A leucine on a helix of the target, a DUF3168 domain-containing protein from Salmonella enterica, offers a greasy surface amid charged neighbours. The binder facing it is an antibody Fv. All structures and changes in binding described here come from computation, not measurement.

Target: MLEQFKALCELVSGISAYPGRLQDGAALPAVSFFMVSRITTRNLEDVVDGATENWQVRVSATRQMEAREIATRFYRLDGKKTAIYQRIVIDSDSDEPAAEGAQVRSVLLNISATLRSVSDD

Starting binder: VH: EVQLVQSGAEVKKPGSSVKVSCKASGYTGDIGALSWVRQAPGQGLEWMGEIVHLLETTYYAQKFQGRVTITADESTSTAYMELSSLRSEDTAVYYCARTSDDSPSTLAYWGQGTLVTVSS VL: NFMLTQPHSVSESPGKTVTISCTRSSGNIGVIYVQWYQQRPGSAPTTVIYRNDERPSGVPDRFSGSIDSSSNSASLTISGLKTEDEADYYCQSHDFSTPSTVFGGGTKLTVL

Backbone model:
Amino acid sequence: MLEQFKALCELVSGISAYPGRLQDGAALPAVSFFMVSRITTRNLEDVVDGATENWQVRVSATRQMEAREIATRFYRLDGKKTAIYQRIVIDSDSDEPAAEGAQVRSVLLNISATLRSVSDD
Amino acid sequence: EVQLVQSGAEVKKPGSSVKVSCKASGYTGDIGALSWVRQAPGQGLEWMGEIVHLLETTYYAQKFQGRVTITADESTSTAYMELSSLRSEDTAVYYCARTSDDSPSTLAYWGQGTLVTVSS
Amino acid sequence: NFMLTQPHSVSESPGKTVTISCTRSSGNIGVIYVQWYQQRPGSAPTTVIYRNDERPSGVPDRFSGSIDSSSNSASLTISGLKTEDEADYYCQSHDFSTPSTVFGGGTKLTVL
Repeated sequence: MLEQFKALCELVSGISAYPGRLQDGAALPAVSFFMVSRITTRNLEDVVDGATENWQVRVSATRQMEAREIATRFYRLDGKKTAIYQRIVIDSDSDEPAAEGAQVRSVLLNISATLRSVSDD
Repeated sequence: EVQLVQSGAEVKKPGSSVKVSCKASGYTGDIGALSWVRQAPGQGLEWMGEIVHLLETTYYAQKFQGRVTITADESTSTAYMELSSLRSEDTAVYYCARTSDDSPSTLAYWGQGTLVTVSS
Repeated sequence: NFMLTQPHSVSESPGKTVTISCTRSSGNIGVIYVQWYQQRPGSAPTTVIYRNDERPSGVPDRFSGSIDSSSNSASLTISGLKTEDEADYYCQSHDFSTPSTVFGGGTKLTVL
């Protein structure tokens, strides 16, 4: 899950993507990401057979326009399907307010990825 | 194990075209890219372009724009590279190379190479 | 658009350590991953380092990779050199502005 979502971020952004918080001194621009929630689905036998993963992606750069340009690339995932995801949706994006004097500018994206239903026949 | 098997060596005349195939077997995934990379005798690796199936997009190196066409047939797991208007400096070994699903920046799997010789 | 520059050749004695540099002409090398490939004569390249400093399964731990932001370069370091390490080595990175894949010019390693 984590490695698969990392690979999708790197594919569309063209830059390295890191799970969780960026390390101090990380080269910019950079992408970080983590799962905000996972909402499971159950079949009629009350067995988990799928989920929707809700990811937050943070694009960080030294300039806001640079972060925005990279964040826009993520919209190429909207509506896409992979071997493990039946649907990827870009739910929203927003500029993250920067503290006075901060040297990092960020854009946040919320991305829903719905897993394919798995059946053990 | 992923394997990439390319078509055989070809001898071509200047001005003609060549089409090299690359058949994938084993797990192939659907994230990442398949690239074509050439190497002239005694020279370094030169990226020609790639096809990114998930994004339904093909990208070409500027040097080859207009002469190279990269395509894929998903039903046969085969990619193709066609280079037109061949010249003697196009004599090279042509490789296909594919990323893995967990590292799209890394050309993890390479075909055996296809020697294309352009001579009169 | 950027270029990756490598020395044309390096040489060193068995058992010693060699470092092959890969300098990026513009933009920050640390933004995207650097890969290293080994190519023996007559063979396709194989990956020895990916994602800056990771080794694929089967690659000896005497191969290591690093990034130096101050010189805008990546390095492949091979310690305990063996004669079997004699090969051509290429760095590779991605230009996200076009997008495109960029190879360094290659470095011939001789073990004497």

Binder residues carry H: (heavy) or L: (light) and are numbered sequentially along each chain; target residues have no prefix. The leucine is Leu11, initially surrounded by H:Val52, H:Leu54, H:Leu55 and H:Pro104. Each variant is made from, and compared with, the template, meaning the best design so far.

What does H:D102W do in CDR-H3?

Result: Predicted affinity holds about level, and the template stays. Tryptophan only grazes Glu3 and Ala7, as the aspartate does, so its large ring apparently finds little to bury. L:Val31 picks up Ala27 without evident benefit.

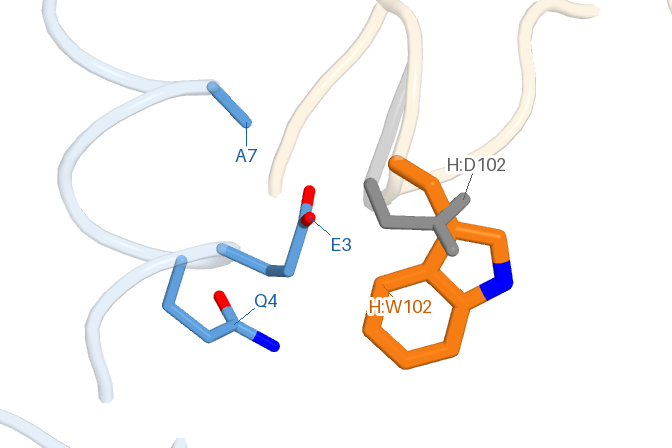
H:D102W beside Glu3, Gln4 and Ala7, with the old side chain gray, the new one orange and target residues blue. Each close-up shows one of several predicted models, with close polar atoms joined by dashes; the discussion ignores those that don't recur across predictions.

How does H:P104A + L:Y33L + L:F96M fare?

Result: Predicted affinity falls sharply. In the template, H:Pro104 rests on Ala7 and Leu11, L:Tyr33 hydrogen-bonds to Lys6 and Glu10, and L:Phe96 covers Gly14. The variant cannot be placed reliably on the target. Leucine cannot make tyrosine's hydrogen bonds, but losing any of the three rings could matter.

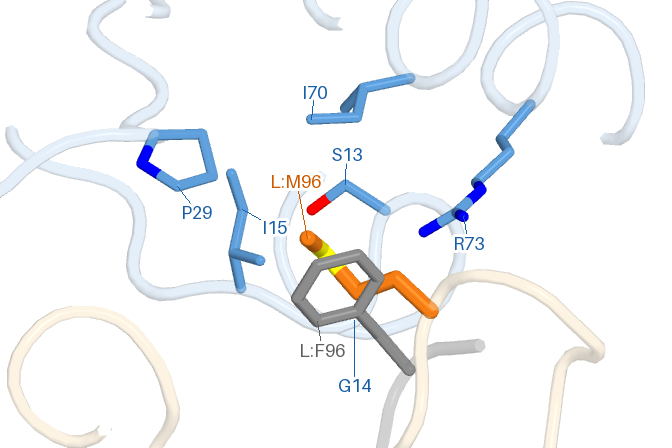
L:F96M with Gly14, Ile15, Pro29 and Ile70.

What follows from H:D30N + H:V52I + H:L55G, in CDR-H1 and CDR-H2?

Result: There is a large fall in predicted affinity. H:Asp30 normally meets Thr82 and hydrogen-bonds to the Ala83 backbone, while H:Val52 and H:Leu55 share Leu11. Glycine would strip away some of that hydrophobic cover, although the new arrangement is uncertain and no mutation is isolated.

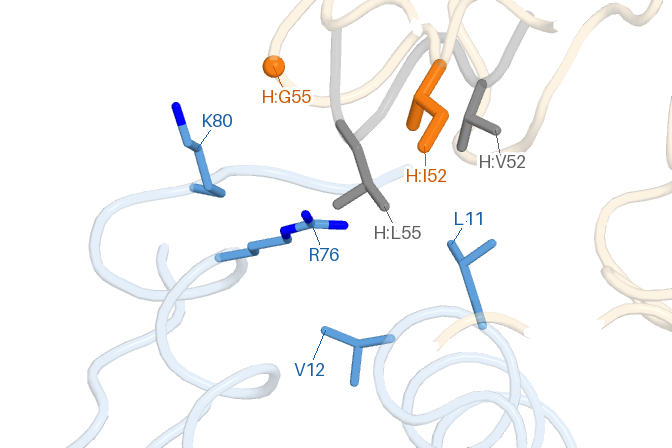
H:L55G and H:V52I near Leu11, Val12, Arg76 and Lys80.

What happens with L:N28P alone, in CDR-L1?

Result: Predicted affinity falls steeply. L:Asn28 merely brushes Ala27, and the variant has no dependable binding geometry, so contacts do not explain this. Proline restricts the backbone and lacks an amide hydrogen, which may distort the loop.

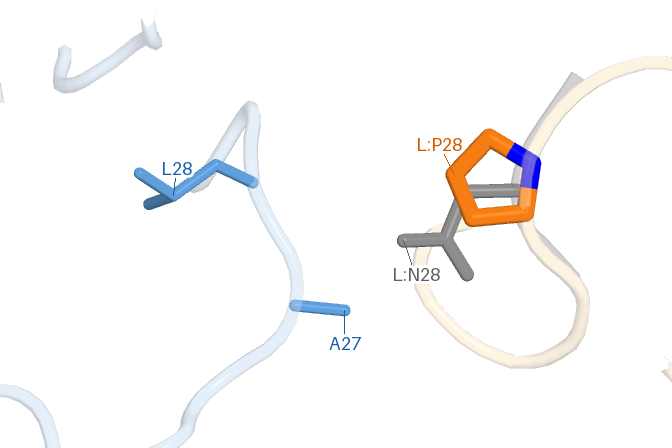
L:N28P beside Ala27 and Leu28, overlaid on the template's pose.

Where does H:D101G + L:I32L + L:R51Y lead?

Result: Predicted affinity falls far below the template's. H:Asp101 hardly reaches the target, but L:Ile32 lies against Ile15 and L:Arg51 forms a salt bridge with Glu3. The new contacts are unresolved. Losing the charge pair is one plausible cause, alongside altered packing or a floppier CDR-H3.

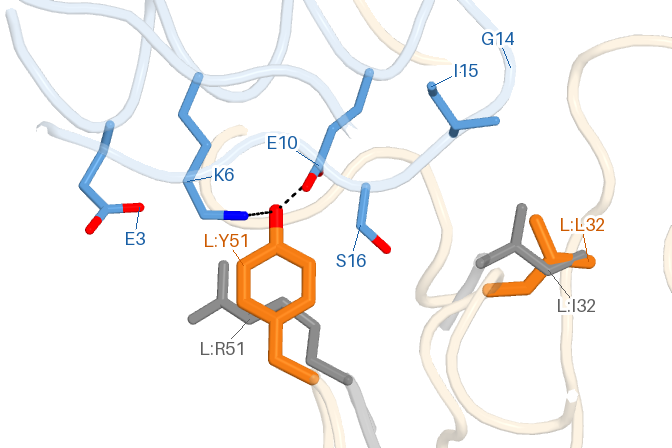
L:R51Y and L:I32L with Glu3, Lys6, Gly14 and Ile15.

And H:E56I + H:D101E + L:H94Y?

Result: Again predicted affinity falls heavily. H:Glu56 skims Lys80, H:Asp101 skims Gln4 and Ala7, and L:His94 has no lasting contact. No trustworthy complex emerges for the variant, and these faint contacts leave the loss unexplained.

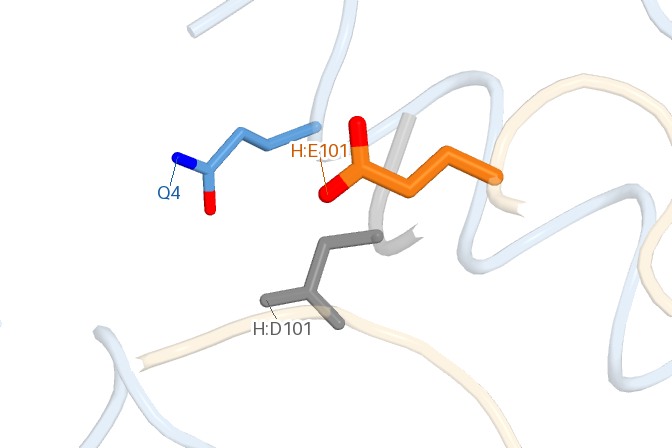
H:D101E next to Gln4.

What is the effect of H:P104L by itself?

Result: Predicted affinity falls. Proline sits against Ala7 and Leu11, whereas the leucine variant's placement is unclear. Hydrophobicity alone seems insufficient here: the compact ring may fit the helix better, or hold CDR-H3 in shape.

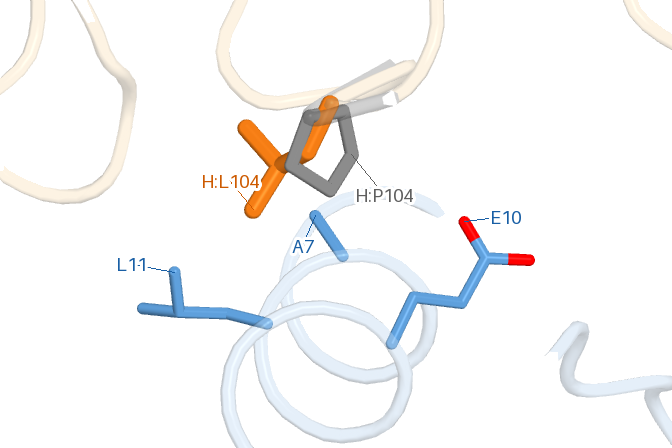
H:P104L facing Ala7, Glu10 and Leu11.

How does H:T57V + H:T106A + L:N28W compare?

Result: Predicted affinity rises, and this variant becomes the template. L:Trp28 lays a broad surface against Ala27, which asparagine scarcely reaches. Neither heavy-chain position holds a contact before or after. Elsewhere, H:Glu56 gains a salt bridge with Lys80, L:His94 meets Gly14 and L:Phe96 meets Pro29. The tryptophan is a plausible contributor, but the three mutations share the credit.

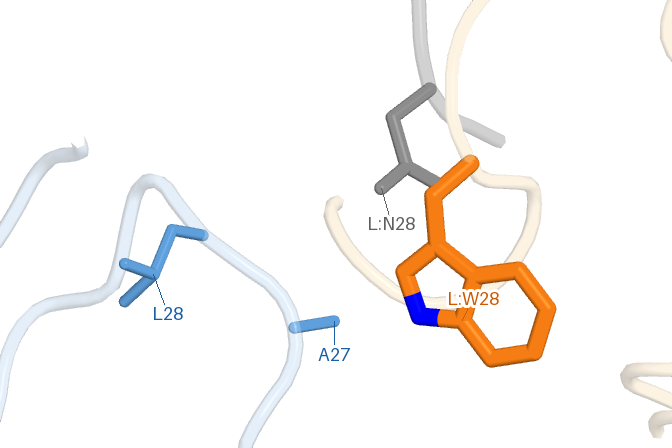
L:N28W alongside Ala27 and Leu28.

On this template, what does H:D30P + H:Y59F + L:G30Y do?

Result: Predicted affinity falls. H:Pro30 gives up Thr82 and Ala83, and H:Phe59 lacks the hydroxyl that bonds to Arg76. L:Tyr30, replacing a glycine that grazes Tyr18, hydrogen-bonds to Arg63 and leans on Glu66. The binder shifts, bringing L:Trp28 to Met65 and Glu69 while H:Ile31 loses Gln4, Leu8 and Thr82. The light chain's gains apparently do not repay the heavy chain's losses.

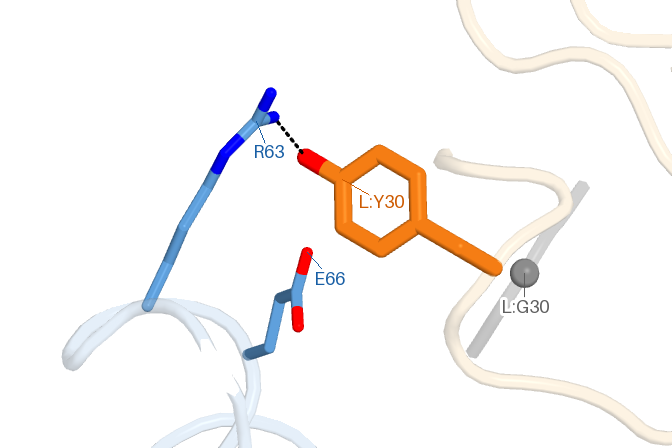
L:G30Y with Arg63 and Glu66, the template overlaid on the variant's pose.

What about L:V31H, further along CDR-L1?

Result: A steep fall in predicted affinity follows. L:Val31 nestles against Ile15 and Pro29 while its backbone hydrogen-bonds to that of Ser16. The variant gives no convincing pose; histidine is probably too bulky and polar for this close approach.

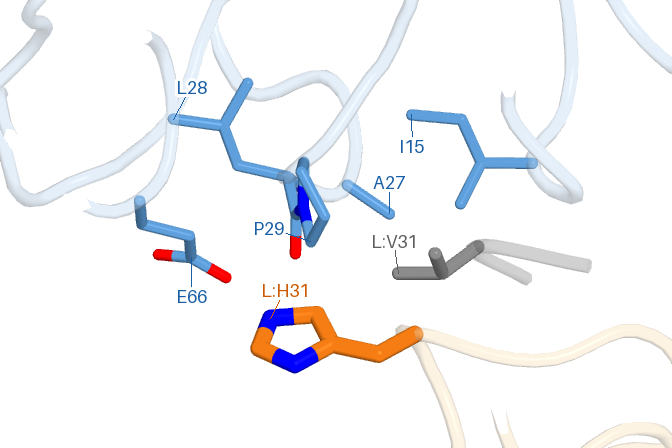
L:V31H among Ile15, Ala27, Leu28 and Pro29.

How does the template respond to H:S105R in CDR-H3?

Result: Predicted affinity rises sharply, and the mutation joins the template. Serine makes no steady contact, whereas arginine lies against Leu11 and hydrogen-bonds to its backbone. Its long hydrocarbon stem and hydrogen-donating tip likely serve both roles, outweighing the packing that L:Tyr33 loses at Ser16.

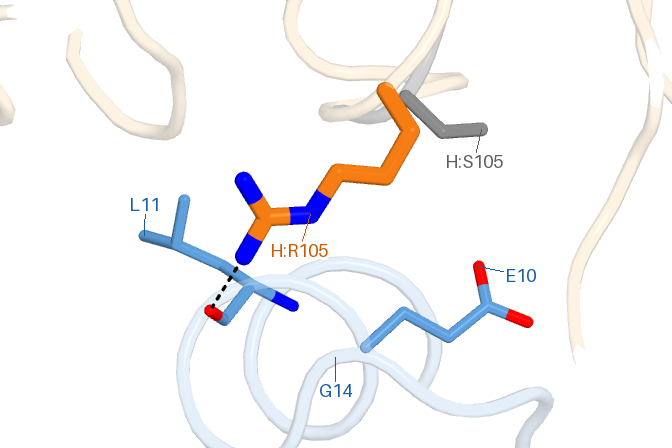
H:S105R with Glu10, Leu11 and Gly14.

What comes of H:L54G + L:R51F + L:H94Y?

Result: Predicted affinity falls a long way. In the template, H:Leu54 touches Lys80 and Thr82, L:Arg51 pairs with Glu3, and L:His94 sits against Gly14. With no reliable structure for the variant, lost packing, lost charge and crowding by tyrosine all remain possible causes.

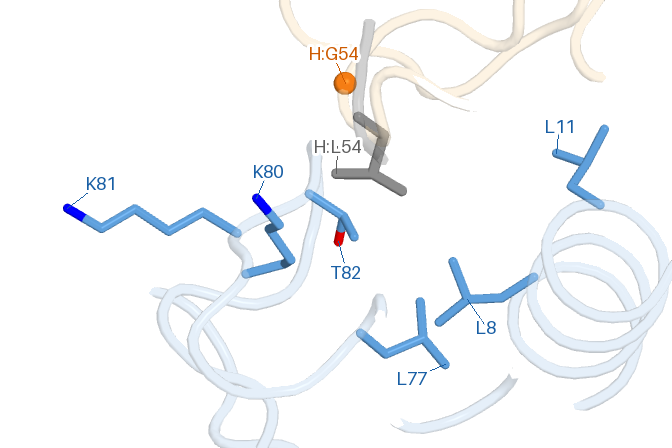
H:L54G near Leu8, Leu11, Lys80 and Thr82.

Which way does H:D30S + H:I31P + H:L54N go?

Result: Predicted affinity falls greatly. The original residues together cover Gln4, Ala7, Leu8 and the loop at Lys80, Thr82 and Ala83. Where their replacements sit is uncertain. Proline may bend CDR-H1, and serine and asparagine may cover this patch less well.

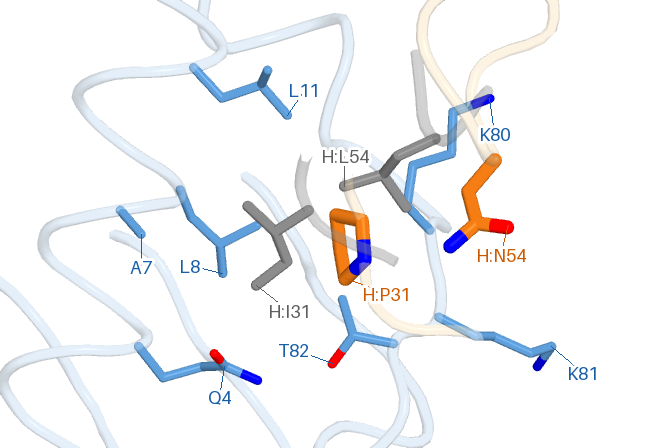
H:L54N and H:I31P with Gln4, Leu8, Lys80 and Thr82, overlaid on the template's pose.

What does H:L55D + H:P104T + H:R105L bring?

Result: Predicted affinity falls sharply. H:Asp55 forms a salt bridge with Arg76 but surrenders leucine's contacts with Leu11 and Val12. H:Thr104 keeps Ala7 and Leu11, adds a hydrogen bond to the Ala7 backbone and loses Glu10. H:Leu105 touches Glu10 instead of gripping Leu11. The H:Glu56 bridge to Lys80 also disappears, along with some packing at Thr82 and Ile15. New polar bonds seem poor compensation for uncovering Leu11, though the three effects cannot be separated.

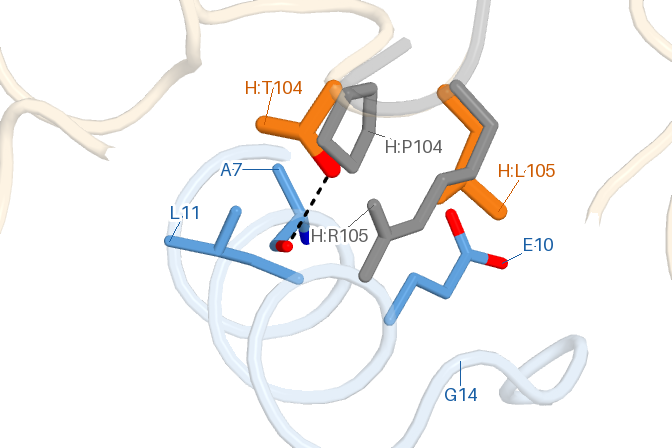
H:P104T and H:R105L beside Ala7, Glu10, Leu11 and Gly14.

The best design overall carries H:T57V + H:S105R + H:T106A + L:N28W, and its predicted affinity is far above that of the start.

Final binder: VH: EVQLVQSGAEVKKPGSSVKVSCKASGYTGDIGALSWVRQAPGQGLEWMGEIVHLLEVTYYAQKFQGRVTITADESTSTAYMELSSLRSEDTAVYYCARTSDDSPRALAYWGQGTLVTVSS VL: NFMLTQPHSVSESPGKTVTISCTRSSGWIGVIYVQWYQQRPGSAPTTVIYRNDERPSGVPDRFSGSIDSSSNSASLTISGLKTEDEADYYCQSHDFSTPSTVFGGGTKLTVL

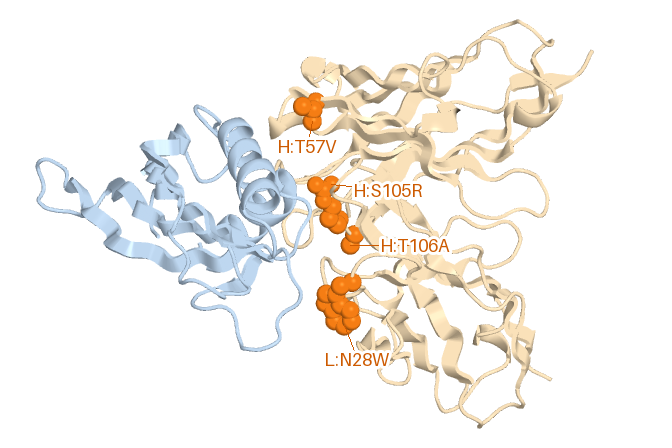
The whole final complex, with the target pale blue, the binder pale orange and side chains that differ from the start as orange spheres.

The predictions favor a binder that encloses Leu11, with aliphatic side chains at H:52 and H:55, proline at H:104, and arginine at H:105 to reach the target's backbone. On the light chain they favor a small hydrophobic residue, L:Val31, against Ile15 and Pro29. Single mutations support the choices at H:104, H:105 and L:31; the rest is inferred from contacts and combined mutations.

Around that core, the preferred design packs L:Trp28 against Ala27, L:Ile32 and L:Phe96 against Gly14 and Ile15, H:Ile31 against Leu8, and H:Leu54 against Lys80 and Thr82. Its polar partners are H:Asp30 for the Ala83 backbone, H:Glu56 for Lys80, H:Tyr59 for Arg76, L:Tyr33 for Lys6 and Glu10, and L:Arg51 for Glu3. The predictions argue against new prolines in CDR-H1 or CDR-L1, glycine or polar residues in place of the CDR-H2 leucines, histidine at L:31, and trading hydrophobic cover of Leu11 for extra polar bonds.